# Fitting a minibinder around a tryptophan

A tryptophan sits on a strand of an osmotin thaumatin-like protein from Cantharellales, offering its broad aromatic ring to a binder. The 68-residue minibinder followed here began with several side chains against that ring and its third helix laid across the neighbouring surface.

Target sequence: MFSLQKLAVSALLFVGSASAAHTFNLVNRCGSGVPLLVHNWGRTPYTGAQPGTVGAGQTRTLTMPDGWNGRICHNVGGCGNSCYGSCSMTEFNLDTGDFYTPQAYDISNIQGYTIAQSISVANDGGCQSVTCRAANCPCSQAYPIGDLSGCGNDSPVRACGAGAKAFTITCC

Starting binder: MKKTPEEIKEVFVDAFVEATGGRVTAEEAAEFYETGEPPKSERLRDGIGKSQALDRALLKARRAEEEQ

All structures and outcomes here were computed, and none was measured at the bench. Each candidate was made from the best design so far, the incumbent, and its changes were carried forward only if it came out ahead.

## D to S at position 55

In the binder's third helix, D55 formed a salt bridge with target R71 and touched I110 and Q111, but lay near the target's acidic E91. The serine variant was predicted to bind more tightly and became the incumbent.

S55 hydrogen-bonded to target R71 and Q111. It probably kept useful polar contacts while relieving repulsion from E91.

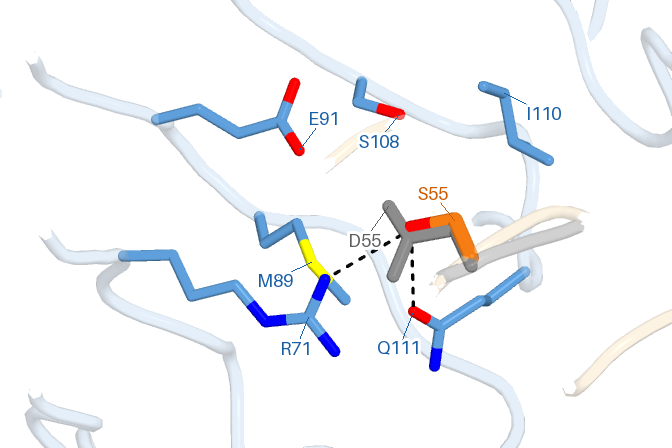
D to S at position 55, with the old side chain gray, the new one orange, and target residues including R71, E91 and Q111 blue. Throughout, dashed lines are the polar contacts of just the one model drawn; a bond that most other predictions lack is treated as absent in the text.

## R to L at position 45, I to T at 48, K to F at 50, L to I at 58

The binder's loop residue R45 paired with target D98. On its third helix, I48 touched a target patch around F92 and A104, K50 met target W41 and N69, and L58 met target Y84. These changes modified the binder, yet predicted affinity held about steady.

L45 touched target R43, T48 hydrogen-bonded to target D106, and F50 and I58 kept their aromatic partners. Gains and losses may have cancelled.

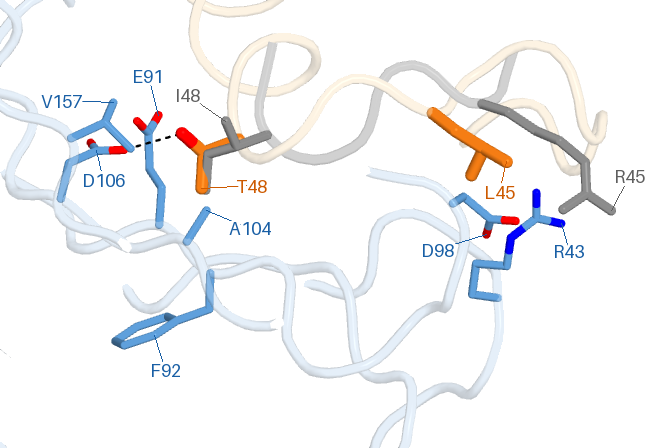
I to T at position 48 and R to L at 45, near target R43, F92 and D106.

## D to L at position 46, G to S at 47

Both binder loop residues grazed target D98, and G47 also brushed N69 and N93. With leucine and serine installed, the modelled binder proved far inferior.

L46 reached target W41 and G42, while binder S51 lost contacts with target R71 and E91. The altered loop may have disturbed the adjoining helix.

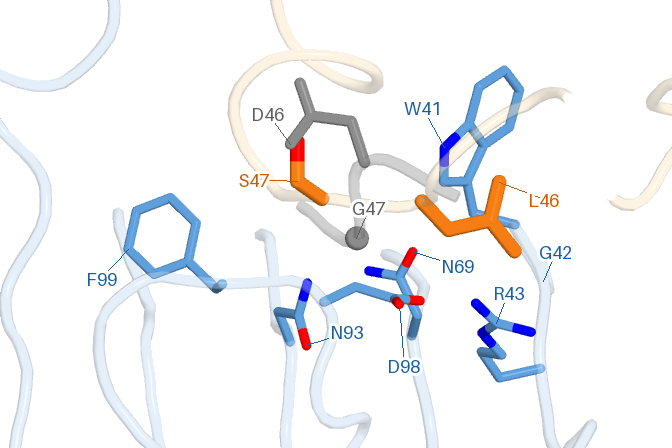
D to L at position 46 and G to S at 47, near target W41, G42 and N93, with the old binder overlaid on the new pose.

## F to L at position 16, P to K at 38, K to S at 50, R to K at 56

Binder F16 in the first helix, P38 in a loop and K50 all touched target W41. Third-helix R56 formed a salt bridge with target D147. The changes were expected to lower affinity sharply.

L16 and K38 let go of W41, S50 stayed against it, and K56 lacked the salt bridge. Loosening both regions probably hurt, though no change was isolated.

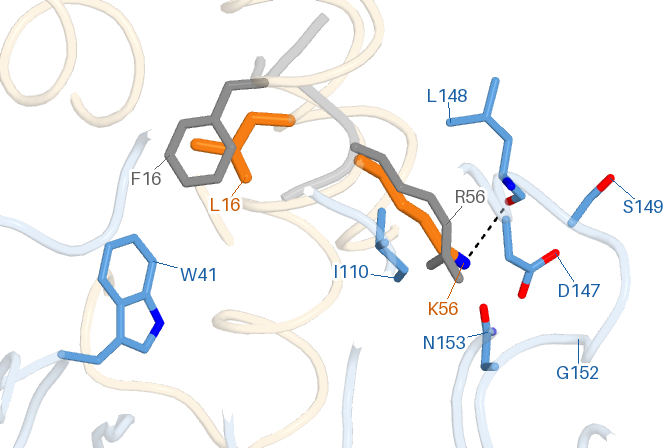
R to K at position 56 and F to L at 16, near target W41, D147 and L148.

## I to A at position 48, Q to H at 52, S to G at 55, R to I at 56

Binder Q52 hydrogen-bonded to target E91 and D106, while its helix neighbours I48, S55 and R56 engaged target F92, R71 and D147, respectively. Following these changes, predicted binding was greatly reduced.

No reliable pose emerged. Less packing and a helix-weakening glycine are possible causes.

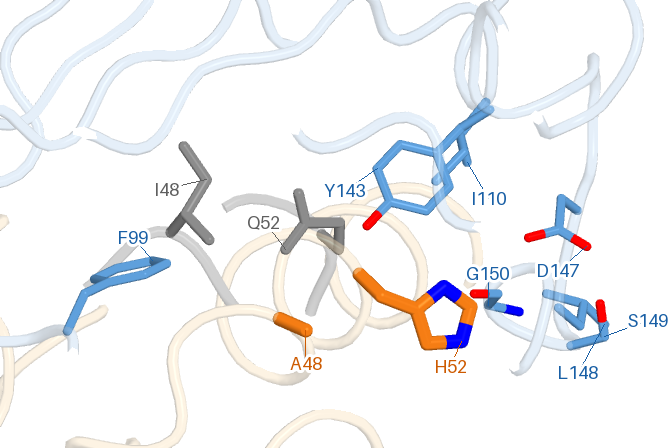
Q to H at position 52 and I to A at 48, with target F99, I110 and Y143.

## G to I at position 36, I to L at 48, K to W at 50, R to E at 56

The backbone of binder loop residue G36 bonded to target H39, and I48, K50 and R56 met target F92, W41 and D147. This combination severely weakened modelled binding.

The binder's placement was too uncertain to read contacts. Putting a negative charge near D147 may have contributed.

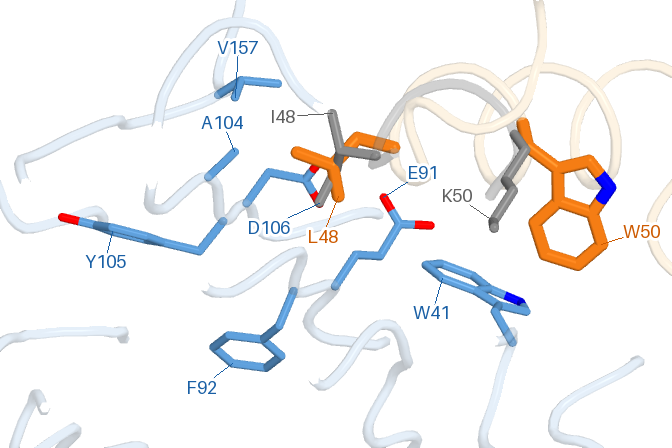
I to L at position 48 and K to W at 50, with target W41, F92 and A104.

## I to E at position 48, K to R at 50

Binder I48 lay against the target's F92 patch, and K50 against target W41 and N69. This variant was predicted to bind about as tightly as the incumbent.

E48 retained only target F99, while R50 took over binder R45's salt bridge to target D98. The contacts don't explain why losing that packing cost so little.

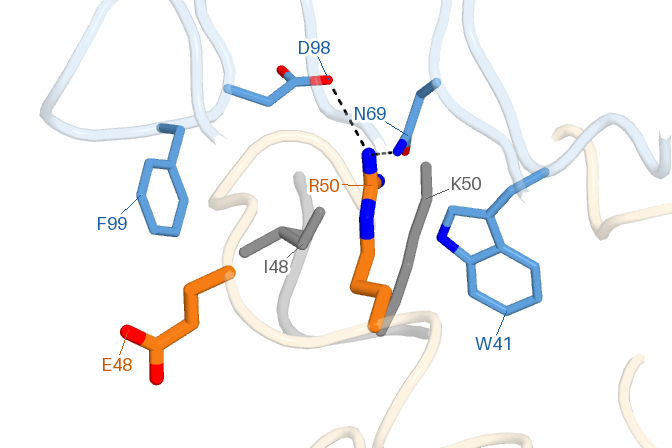
I to E at position 48 and K to R at 50, near target W41, D98 and F99, with the old binder overlaid on the new pose.

## G to S at position 47

Binder G47 made glancing contact with target N69, N93 and D98. Serine was the sole modification, and predicted affinity fell.

S47 gained hydrogen bonds to target N69 and N93, so contacts alone don't explain the drop. This incumbent's loop may have benefited from glycine's backbone freedom.

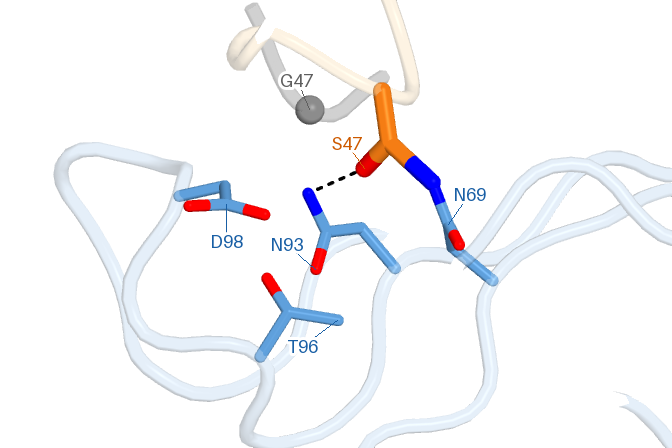
G to S at position 47, near target N69, N93 and D98.

## R to H at position 56

Besides pairing with target D147, binder R56 rested against target I110 and L148. With histidine installed, the binder was predicted to be inferior.

H56 kept that packing and a hydrogen bond to D147's backbone, but lost the salt bridge. Arginine's combination of reach and charge probably mattered.

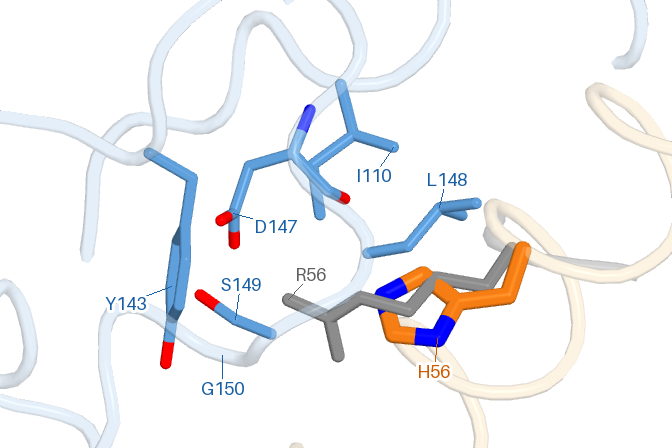
R to H at position 56, near target I110, D147 and L148.

## G to R at position 47, K to Q at 50, S to D at 55, A to E at 64

Binder G47 skimmed target D98, K50 touched target W41, and S55 bonded to target R71, while third-helix A64 had no lasting partner. These changes were expected to lower affinity greatly.

R47 paired with D98 as binder R45 lost it, Q50 kept W41, and E64 stayed unengaged. D55 restored a negative charge beside target E91, plausibly part of the cost.

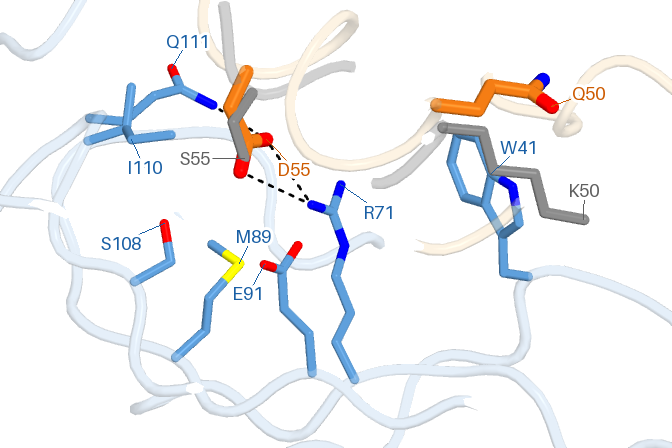
S to D at position 55 and K to Q at 50, near target W41, R71 and E91.

## G to R at position 47, K to F at 50, S to D at 55, L to I at 58

Binder G47 hardly reached the target, whereas K50, S55 and L58 met target W41, R71 and Y84. Following the changes, computed binding was reduced.

R47 found no steady partner, and F50 and I58 preserved their packing. D55 again faced target E91, so repulsion may have contributed.

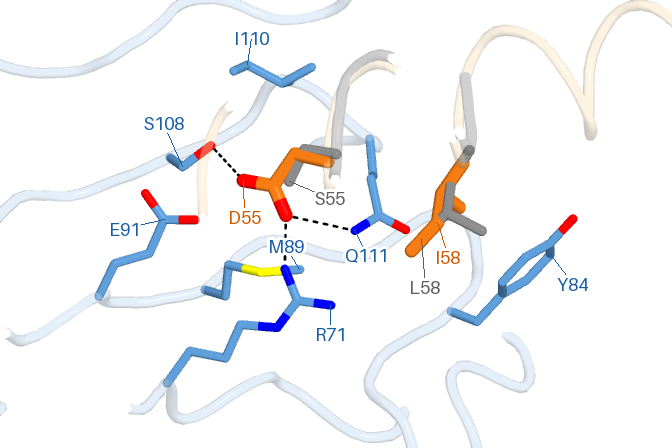
S to D at position 55 and L to I at 58, near target R71, Y84 and E91.

## S to E at position 51, L to K at 54

On the binder's third helix, S51 hydrogen-bonded to target R71 and E91, and L54 nestled against target W41, R71 and Y84. The pair of changes drastically weakened predicted binding.

The complex could not be modelled with confidence. Glutamate might repel E91, and lysine might suit neither the aromatic rings nor positive R71.

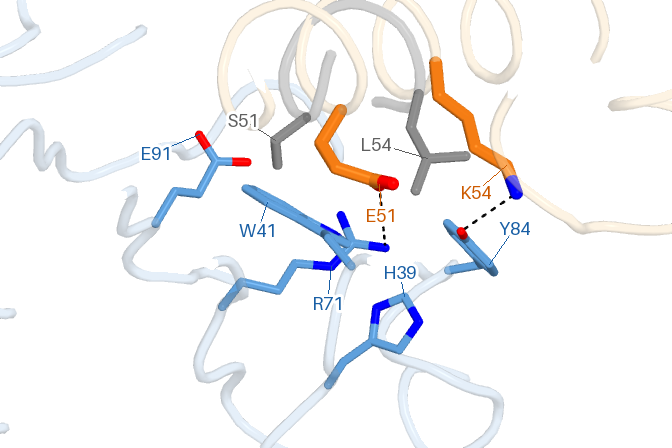
S to E at position 51 and L to K at 54, with target W41, R71, Y84 and E91.

## F to L at position 16, D to N at 46, K to V at 50, R to K at 63

Binder F16 and K50 touched target W41, while D46 and third-helix R63 grazed target D98 and L148, respectively. This variant's modelled binding was about as tight as the incumbent's.

L16 lost W41 but V50 kept it, N46 met target T96, and K63 settled against L148. F16's contact seemed dispensable in this setting.

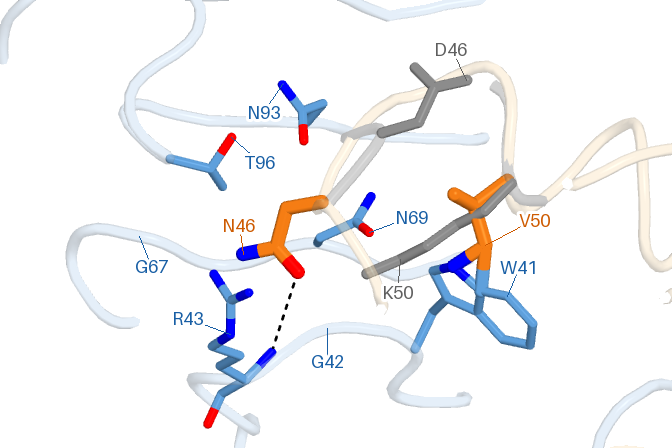
D to N at position 46 and K to V at 50, near target W41, N69 and T96, with the old binder overlaid on the new pose.

## G to S at position 47, S to D at 55

Binder G47 brushed target N69, and S55 bonded to target R71 and Q111. With both positions modified, computed affinity fell.

S47 made only faint contacts, and D55 regained its salt bridge to R71 beside target E91. Separate comparisons had already disfavored each residue.

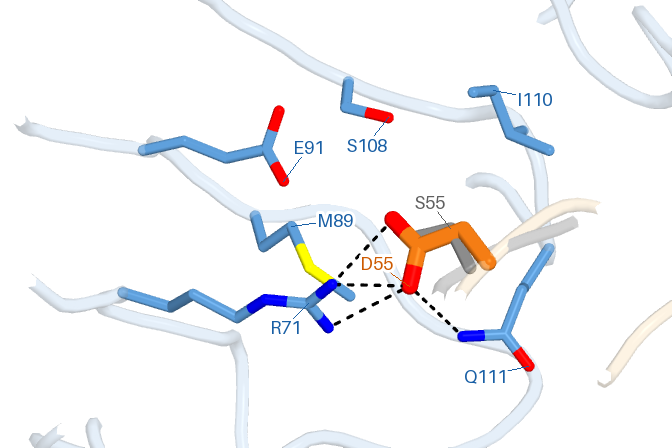
S to D at position 55, near target R71, E91 and Q111.

## K to R at position 50, L to M at 59

Binder K50 met target W41 and N69, and third-helix L59 covered target G146 and L148. With both replacements installed, the binder was predicted to be much poorer.

R50 kept its partners, but M59 shifted to target I110 and Q111. Leaving the L148 patch is the likelier cause, although methionine was never tried alone.

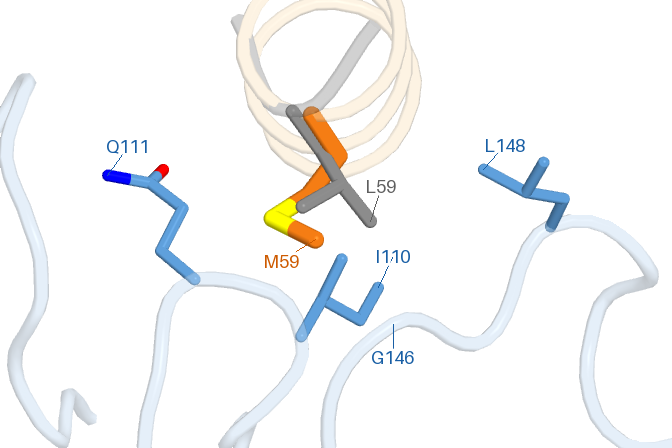
L to M at position 59, near target I110, Q111, G146 and L148.

## G to H at position 36, R to N at 45

Binder G36 bonded to target H39, and R45 paired with target D98 close to the target's positive R43. The changes were expected to leave affinity essentially intact.

H36 kept the backbone bond and added hydrogen bonds to target N81 and S82, while N45 gave up the salt bridge. These effects may have balanced.

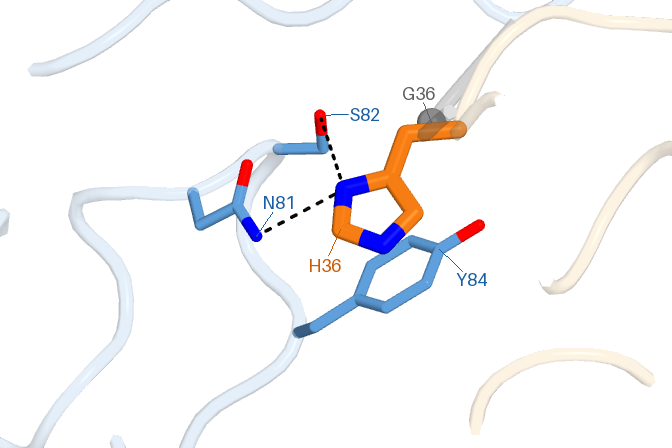
G to H at position 36, near target N81, S82 and Y84.

## S to Y at position 51, Q to M at 52

Binder S51 hydrogen-bonded to target R71 and E91, and Q52 to target E91 and D106. Together the changes strengthened predicted binding, making this candidate the incumbent.

Y51 spread against target W41, N69, G70, R71 and E91, hydrogen-bonding to N69 and the G70 backbone. M52 touched target Y143 and N153. The aromatic ring plausibly filled space that serine left empty, but the gain belongs to the pair.

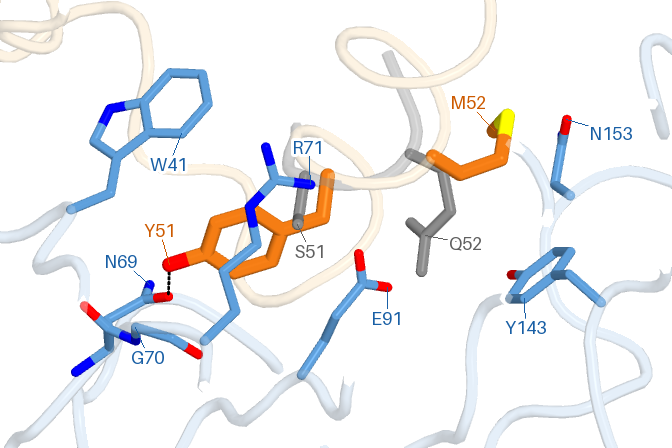
S to Y at position 51 and Q to M at 52, near target W41, G70, R71 and Y143.

## Y to Q at position 33

In the binder's second helix, Y33 only brushed target Y84. Following the change to glutamine, predicted binding was sharply reduced.

Q33 had no stable target contact, binder I48 lost target Y105 and V157, and binder Y51 lost its packing against target N69. Y33 may have supported the binder's shape, influencing the interface indirectly.

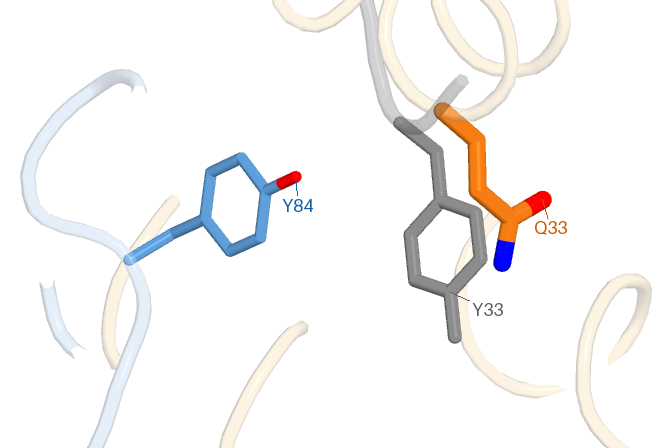
Y to Q at position 33, with target Y84.

## F to M at position 32, G to S at 47, I to M at 48, M to Q at 52

The binder's second-helix F32 touched target W41 and Y84, and G47's backbone bonded to target N69. Binder I48 occupied the target's F92 patch, and M52 met target Y143 and N153. This variant was predicted to bind more tightly and became the incumbent.

M48 extended its packing to target N93 and D106, and Q52 hydrogen-bonded to Y143. M32 kept W41, S47 grazed N93, and binder Y51 gained a bond to F92's backbone. Flexible methionine may have fitted the patch better, but no change was isolated, and S47, unfavorable alone earlier, may simply have been carried along.

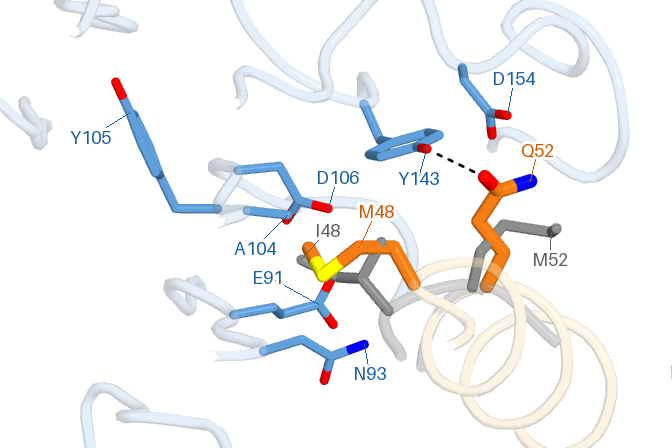
I to M at position 48 and M to Q at 52, near target N93, A104, D106 and Y143.

## The resulting design

That last candidate was the best overall, with far better predicted binding than the start. It differed by M32, S47, M48, Y51 and S55, with position 52 back at glutamine.

Final binder: MKKTPEEIKEVFVDAFVEATGGRVTAEEAAEMYETGEPPKSERLRDSMGKYQALSRALLKARRAEEEQ

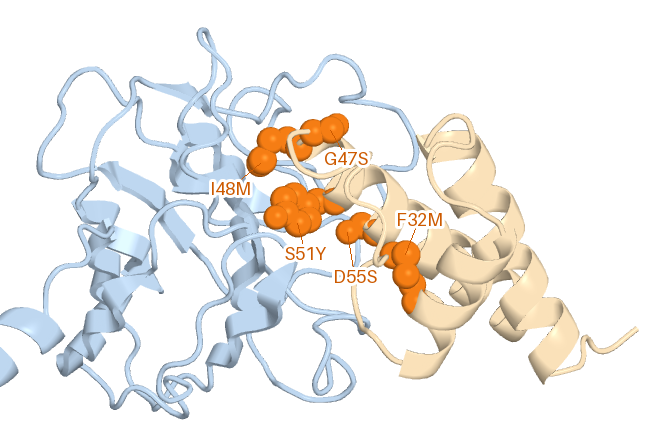
The whole final complex, with the target pale blue, the binder pale orange, and side chains that differ from the start as orange spheres.

## What this target wants

The predictions favor an interface carried by the binder's third helix. Single changes give the clearest evidence: small, neutral serine over aspartate at position 55, beside target R71 and E91, and arginine over histidine at 56, reaching target D147. Combined changes support tyrosine at 51 against target W41 and R71, methionine at 48 on the target's F92 patch, and glutamine or methionine at 52 against target Y143.

They also favor keeping binder L54 against target W41 and Y84, binder L59 against target L148, and binder Y33 despite its scant contact. Position 50 accepted varied side chains beside W41. The choices to avoid, by these predictions, are an acid at 55, charges at 51 and 54 together, and replacing R56. Changes at loop position 47 call for caution, since their outcome varied with the rest of the design.